Engineer: The target is an RBR-type E3 ubiquitin transferase from Entamoeba.

Target sequence: MQTNYPSIDFKLLLKSDIVTRKKLIKEYIDQRRMLLFYKRDDVVNCPICYNDVDQSFFYTNPRCGHSFCLSCVSEYANEKIKQANGPILCPEKDCNEEISYNDLINYGIISDPELLEQYNSTLTRIRIDNDPDTLYCIKCGTPMIGEPGITMVRCVKCDYCFCCKCNEQWHADCTCEQYQRWKRENGMGDDAFQVYVKKNTKLCPQCHSPIEKNGGCNHITCRCGFQFCWLCMQPYTKDHWRVNRSGCTQYS

Starting nanobody: QVQLVESGGGLVQAGDSLTLSCAASGRTSSTFFMGWFRQHPGKEREFVASIGVSVGFTYYADSVKGRFTISRDDVKNMVYLQMNSLKPEDTAVYYCAAAVAFTNFRRAENYDYWGQGTQVTVSS

Structure prediction before any mutation:
Amino acid sequence: MQTNYPSIDFKLLLKSDIVTRKKLIKEYIDQRRMLLFYKRDDVVNCPICYNDVDQSFFYTNPRCGHSFCLSCVSEYANEKIKQANGPILCPEKDCNEEISYNDLINYGIISDPELLEQYNSTLTRIRIDNDPDTLYCIKCGTPMIGEPGITMVRCVKCDYCFCCKCNEQWHADCTCEQYQRWKRENGMGDDAFQVYVKKNTKLCPQCHSPIEKNGGCNHITCRCGFQFCWLCMQPYTKDHWRVNRSGCTQYS
Amino acid sequence: QVQLVESGGGLVQAGDSLTLSCAASGRTSSTFFMGWFRQHPGKEREFVASIGVSVGFTYYADSVKGRFTISRDDVKNMVYLQMNSLKPEDTAVYYCAAAVAFTNFRRAENYDYWGQGTQVTVSS
């Protein structure tokens, strides 16, 4: 039988069940290793197994240039993916470059579809956790994406409202400092805070939520999105401070 | 906290076969390779065979290639060394070993856990 360099049909591989896929990948790499014994001019020594391996059976990470034979990097990556420790990194000591997802698949380094699905879930969770816009519901832990300039967050799962700046229950129309000062001075639970807010605030003209002024600016934005002037309680417009309105100033 | 226990050694004649077994117990989730080493009288331990824990690729010293076969049973957590066509030169204490580091597994100093060894004696 003439010996040709084996190629792997990745479409067939991905359609196969987990047992068959593992078997096909192992056979593929074993066949390539057998061919190395007959191609001595093209061989390189693997730093892990110390076998002379055909250069075509090496994985070389394009980001760092480190190389390992396919069989060794497969053992490494398949163990690492089971540990669920994040992106699979180059095996070289002190190297922090990732082995790309495409390389794991295209070189047949990881063939188990359940492991690949598990790995995708791990990477997705890590991406969510590391996204600077990611918030977690302080009541139920559900992750959400925050928006710039928005401090009130309503959990998509449990509807709990909280402040994403201070991680307390939502404190309508008061600053985080005002709410923390109130808590220190009163030592009371959330119901007592709601009574205080109703006593010392104005109501939003649109949603009727109580609002406490958060500083010197009279341009108020309610958590419902309605914008109004604190002084006259009318909808805010870009020209509100200029247009023939005696007594309304931007700062007081 | 891996414990390794070898069995299956003994006295045989040249040309005979033996199967060595290694029972692994304890947590092995960070082990990359398991293998067999042997130590001839008055010499350092030498690599015989290794098997990858996750995929199962096998590796052999040139002196045993074609005669020895390493295999693993994941369910029983056992590693086997099938030794065929034994020669007097194969006489040694055989050790099962496990490596947690991903590095040159042909060197004994890179293995973290070892069994107590089992004697194989091959008479002419």

Analyst: Structures and changes in binding are all predicted here, not measured.

Engineer: Numbering sequentially along each chain, what does the nanobody's p.Phe32Lys + p.Asn104Ile do?

Analyst: Predicted affinity falls sharply, with no reliable binding arrangement. In the starting reference, Phe32 in CDR1 rests against the target's helical Tyr76 and Glu79, and Asn104 in CDR3 against its Tyr50. Lysine may replace the aromatic face poorly, but either mutation could be responsible.

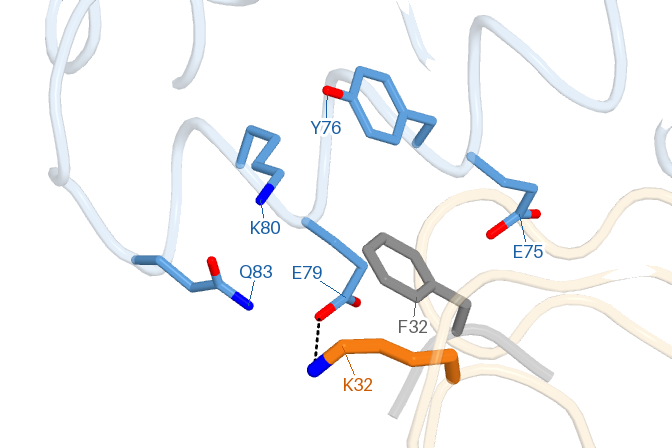
p.Phe32Lys near target Tyr76 and Glu79, with the old side chain gray, the new orange and target residues blue. Here and below, any dashes link polar atoms that lie close in one sampled model; a bond that most other predictions lack is treated as absent in the text.

Engineer: What about p.Asn104Arg + p.Phe105Ile?

Analyst: The pair comes out far behind in the prediction, its placement uncertain. Phe105 lies against the target's Ile48 and Cys49 and makes a backbone-to-backbone hydrogen bond with Ile48. Branched isoleucine might disturb that fit, or arginine might crowd target Tyr50.

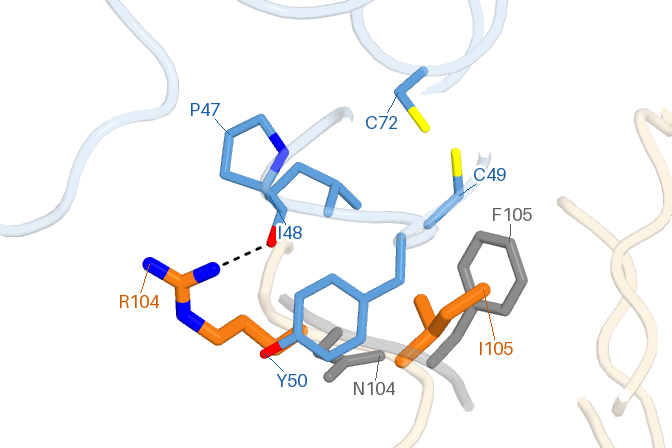
p.Asn104Arg + p.Phe105Ile beside target Ile48, Cys49 and Tyr50.

Engineer: And p.Phe33Leu + p.Phe102Asp?

Analyst: This is expected to reduce affinity greatly, and no dependable complex emerges. Phe33 contacts the target's Ile48 and Glu75, while Phe102 nestles among its Ile48, Phe68, Cys72, Tyr76 and Pro91. Burying aspartate in that hydrophobic patch is probably costly, though leucine may contribute.

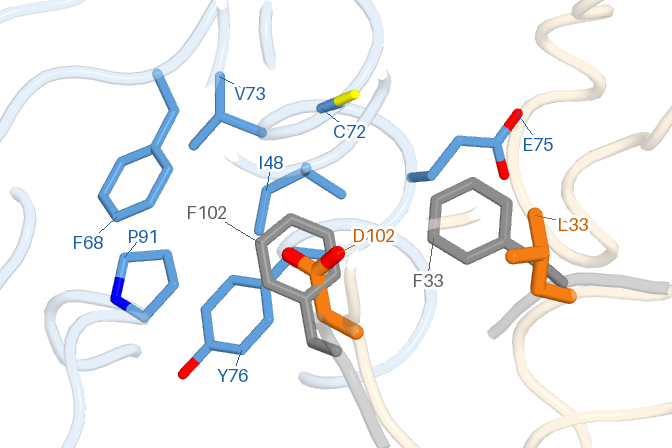
p.Phe33Leu + p.Phe102Asp, overlaid on the reference pose, near target Ile48, Phe68 and Tyr76.

Engineer: How does p.Tyr59Val + p.Thr103Val fare?

Analyst: Predicted affinity falls. Tyr59 in CDR2 leans on the target's Cys49 and Cys72 and hydrogen-bonds to its Ser71. Valine, short and without a hydroxyl, only grazes target Cys49 and Asn51. Position 103 skims target Ile48 either way. The nanobody's Phe57 now reaches both cysteines and its Asn104 bonds to target Tyr50, apparently without making up the loss.

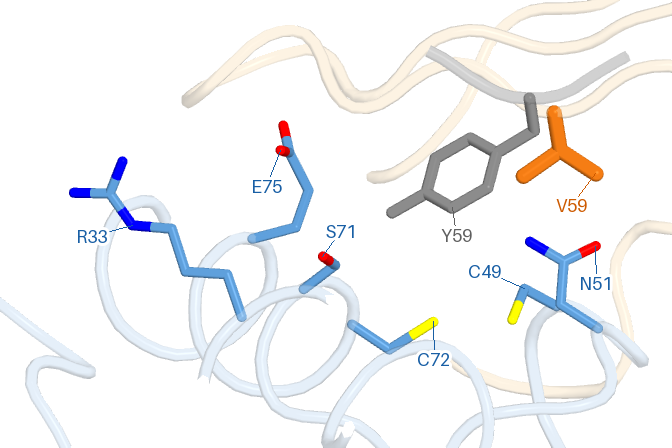
p.Tyr59Val near target Cys49, Asn51, Ser71 and Cys72.

Engineer: What happens with p.Phe32Ile + p.Phe105Pro?

Analyst: It comes out well behind in the prediction, without a trustworthy pose. The rings facing the target's Tyr76 and Ile48 both go. Proline also lacks an amide hydrogen and constrains the chain, which could disrupt the backbone bond to Ile48.

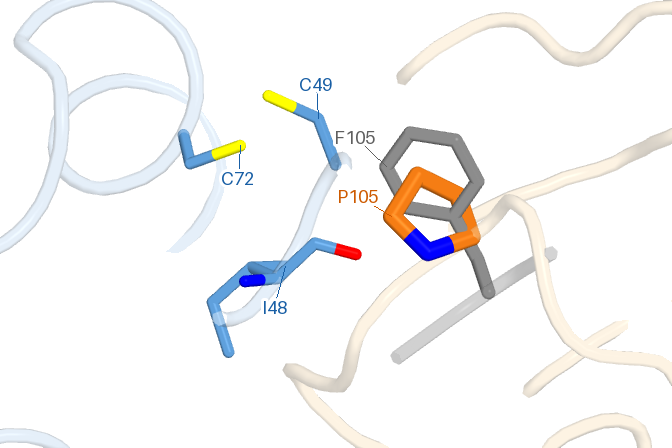
p.Phe105Pro, overlaid on the reference pose, beside target Ile48 and Cys49.

Engineer: And p.Ser30Asp + p.Ser54Phe?

Analyst: Predicted affinity drops steeply, and the docking is unresolved. Ser54 in CDR2 sits against the target's Asn78 and Glu79, hydrogen-bonding to Glu79's side chain and backbone. Phenylalanine adds bulk and removes the hydroxyl. Ser30 only brushes target Glu79 and Gln83, but aspartate there could repel the glutamate.

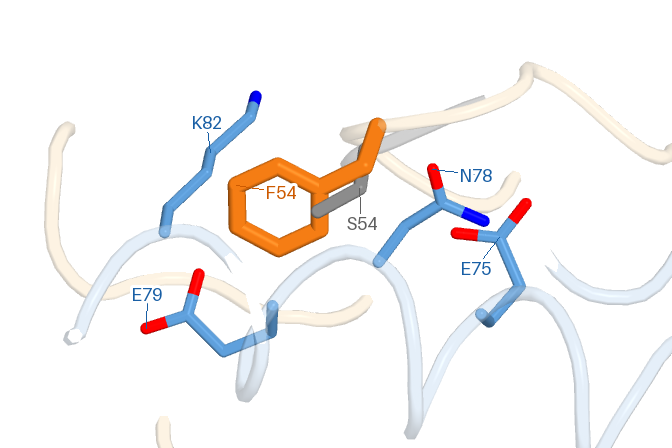
p.Ser54Phe beside target Glu75, Asn78 and Glu79.

Engineer: What of p.Ser54Thr + p.Arg106Val?

Analyst: A large reduction in affinity is expected, with no settled pose. Threonine keeps a hydroxyl, though its methyl may crowd the target helix. Valine cannot reproduce Arg106's hydrogen bonds to the target's Asn51 and Cys49 backbone, so threonine need not be the cause.

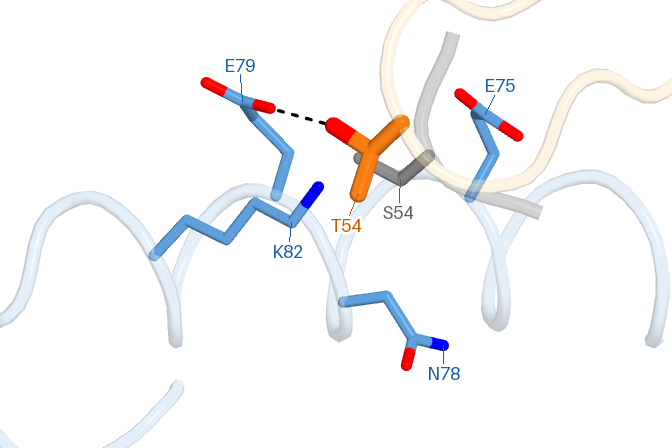
p.Ser54Thr near target Asn78 and Glu79.

Engineer: How about p.Phe32Met + p.Asn104Asp?

Analyst: These land far behind in the prediction, and the nanobody cannot be placed reliably. Methionine is hydrophobic but offers the target's Tyr76 no flat ring, while aspartate brings a charge beside its Tyr50. Either could matter.

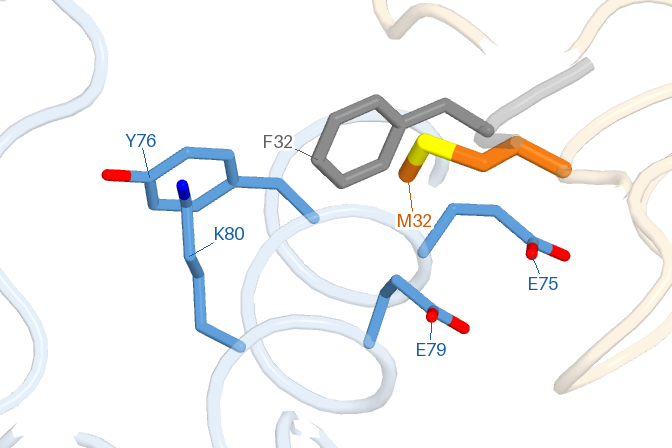
p.Phe32Met near target Tyr76 and Glu79.

Engineer: What does p.Phe57Trp + p.Thr103Met give?

Analyst: Predicted affinity falls heavily, leaving the arrangement in doubt. Phe57 fits against the target's Lys26, Ile29, Ser71 and Glu75, its backbone bonding to Glu75. Tryptophan may be too large there, or methionine may intrude where threonine hardly meets target Ile48.

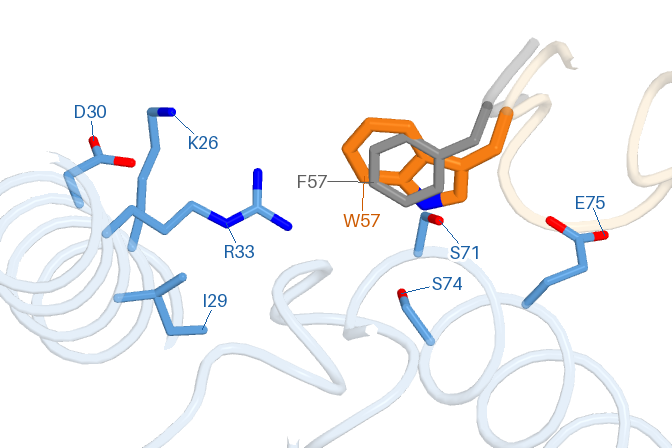
p.Phe57Trp among target Lys26, Ile29, Ser71 and Glu75.

Engineer: And p.Gly52Ile + p.Gly56Glu?

Analyst: They are expected to reduce affinity severely, and no credible pose appears. Gly52 lies just within reach of the target's Glu75, which hydrogen-bonds to the nanobody backbone from Val53 through Phe57, Gly56 included. Side chains could distort this cradle, and glutamate brings like charges together.

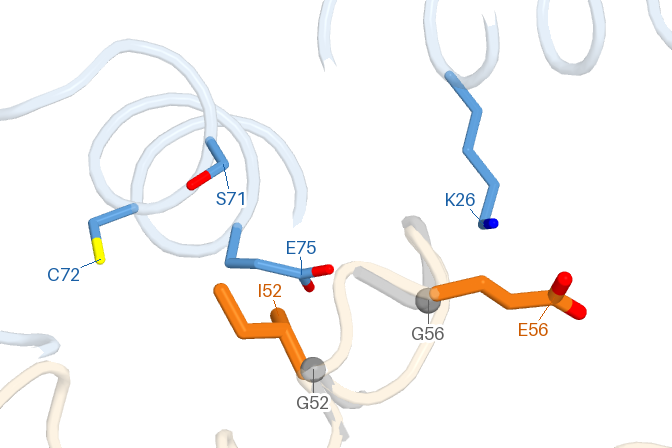
p.Gly52Ile + p.Gly56Glu, overlaid on the reference pose, around target Glu75.

Engineer: What about p.Ser30Gly + p.Phe57His?

Analyst: Predicted affinity rises, and this becomes the reference. Gly30 makes a backbone hydrogen bond to the target's Glu79, which serine only brushed. His57 gives up phenylalanine's contacts with target Lys26 and Ile29, but keeps Ser71 and the backbone bond to Glu75, and adds a side-chain bond to that glutamate. A compact polar ring plausibly suits this acidic spot, although the mutations' shares cannot be separated.

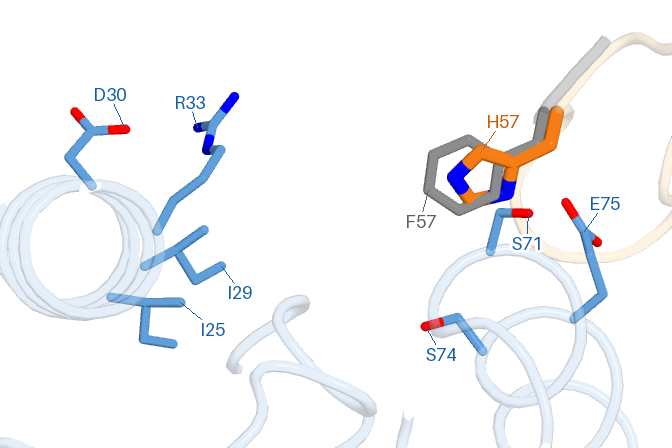
p.Phe57His near target Ser71 and Glu75.

Engineer: On that reference, what does p.Phe32Tyr + p.Arg106Glu do?

Analyst: It comes out far behind in the prediction, with no convincing placement. Tyrosine keeps the ring facing the target's Tyr76 but adds a hydroxyl. Arg106, here also resting on target Tyr50, gives way to an oppositely charged residue that cannot donate its hydrogen bonds to Cys49 and Asn51. That seems the likelier cause.

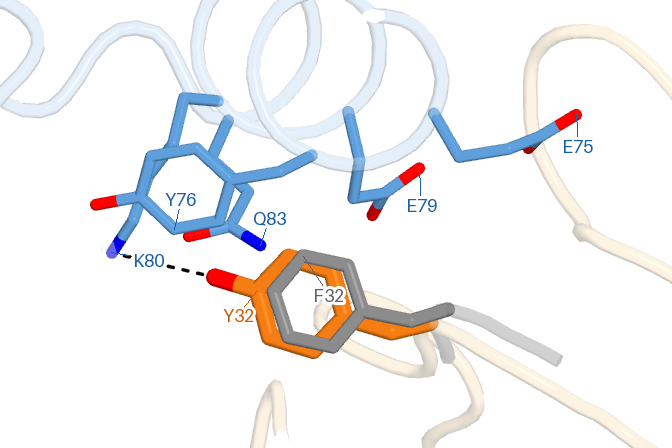
p.Phe32Tyr near target Tyr76, Glu79 and Lys80.

Engineer: And p.Val53Trp + p.Ala99Leu?

Analyst: The pair is expected to enhance affinity and is carried forward as the reference. Trp53 keeps valine's backbone bond to the target's Glu75, and neither residue at 99 makes a lasting target contact. The contacts don't explain the gain; the larger side chains might steady the nanobody's loops.

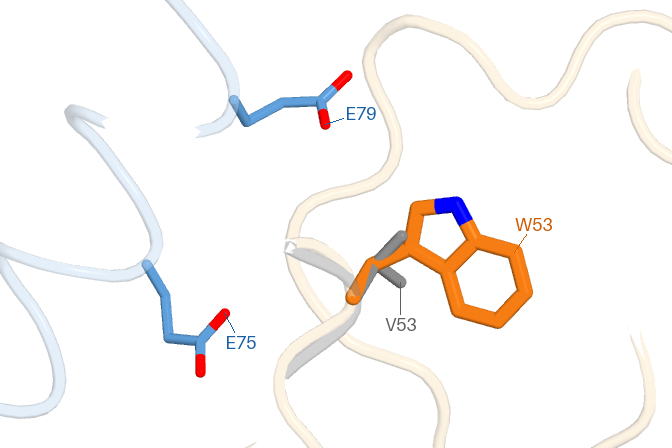
p.Val53Trp near target Glu75 and Glu79.

Engineer: What about p.Thr31Ile + p.Val100Ala?

Analyst: Predicted affinity is essentially unchanged, so the reference stays. Threonine and isoleucine alike only skim the target's Glu79, and position 100 has no persistent target contact before or after.

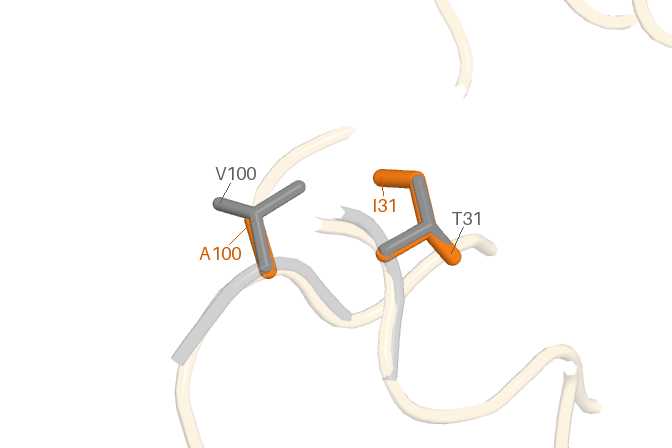
p.Thr31Ile + p.Val100Ala, with no target residue close enough to draw.

Engineer: Which design is best overall?

Analyst: The one carrying p.Ser30Gly + p.Val53Trp + p.Phe57His + p.Ala99Leu. It comes out far ahead of the start in the prediction, with a confidently modelled interface.

Its sequence: QVQLVESGGGLVQAGDSLTLSCAASGRTSGTFFMGWFRQHPGKEREFVASIGWSVGHTYYADSVKGRFTISRDDVKNMVYLQMNSLKPEDTAVYYCAALVAFTNFRRAENYDYWGQGTQVTVSS

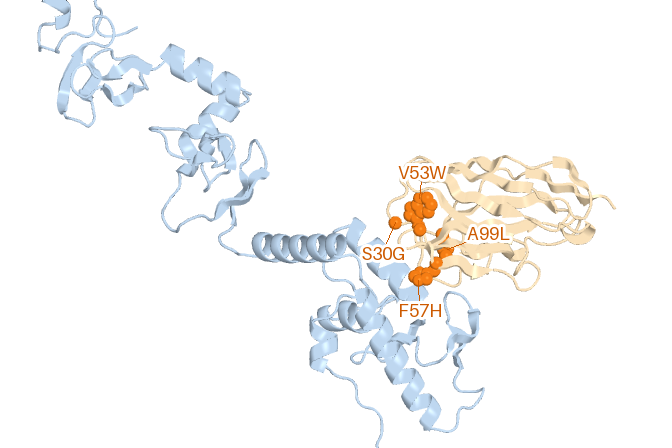
The final complex, target pale blue and nanobody pale orange, with changed side chains as orange spheres.

Engineer: What does this target want from a binder?

Analyst: Against the target's helix, the predictions favor a CDR2 backbone cradling Glu75, with glycines at 52 and 56 and a compact hydrogen-bonding ring, His57. Target Glu79 is met by small polar Ser54 and the backbone of Gly30. Aromatics cover the neighbouring surface: Phe32 on target Tyr76, Phe33 and Phe105 on Ile48, Phe102 in the hydrophobic patch, and Tyr59 over the cysteines, bonding to Ser71. Asn104 rests on target Tyr50, and Arg106 supplies a long hydrogen-bond donor for target Cys49 and Asn51. Trp53 and Leu99 are favored together, for unclear reasons.

The predictions argue against acidic residues near the target's glutamates, in its hydrophobic patch or in place of Arg106. They also disfavor bulk at nanobody positions 52, 54 and 56, proline at 105, and swapping the aromatics for non-aromatic side chains. Every mutation came paired, so each single-position preference remains an inference.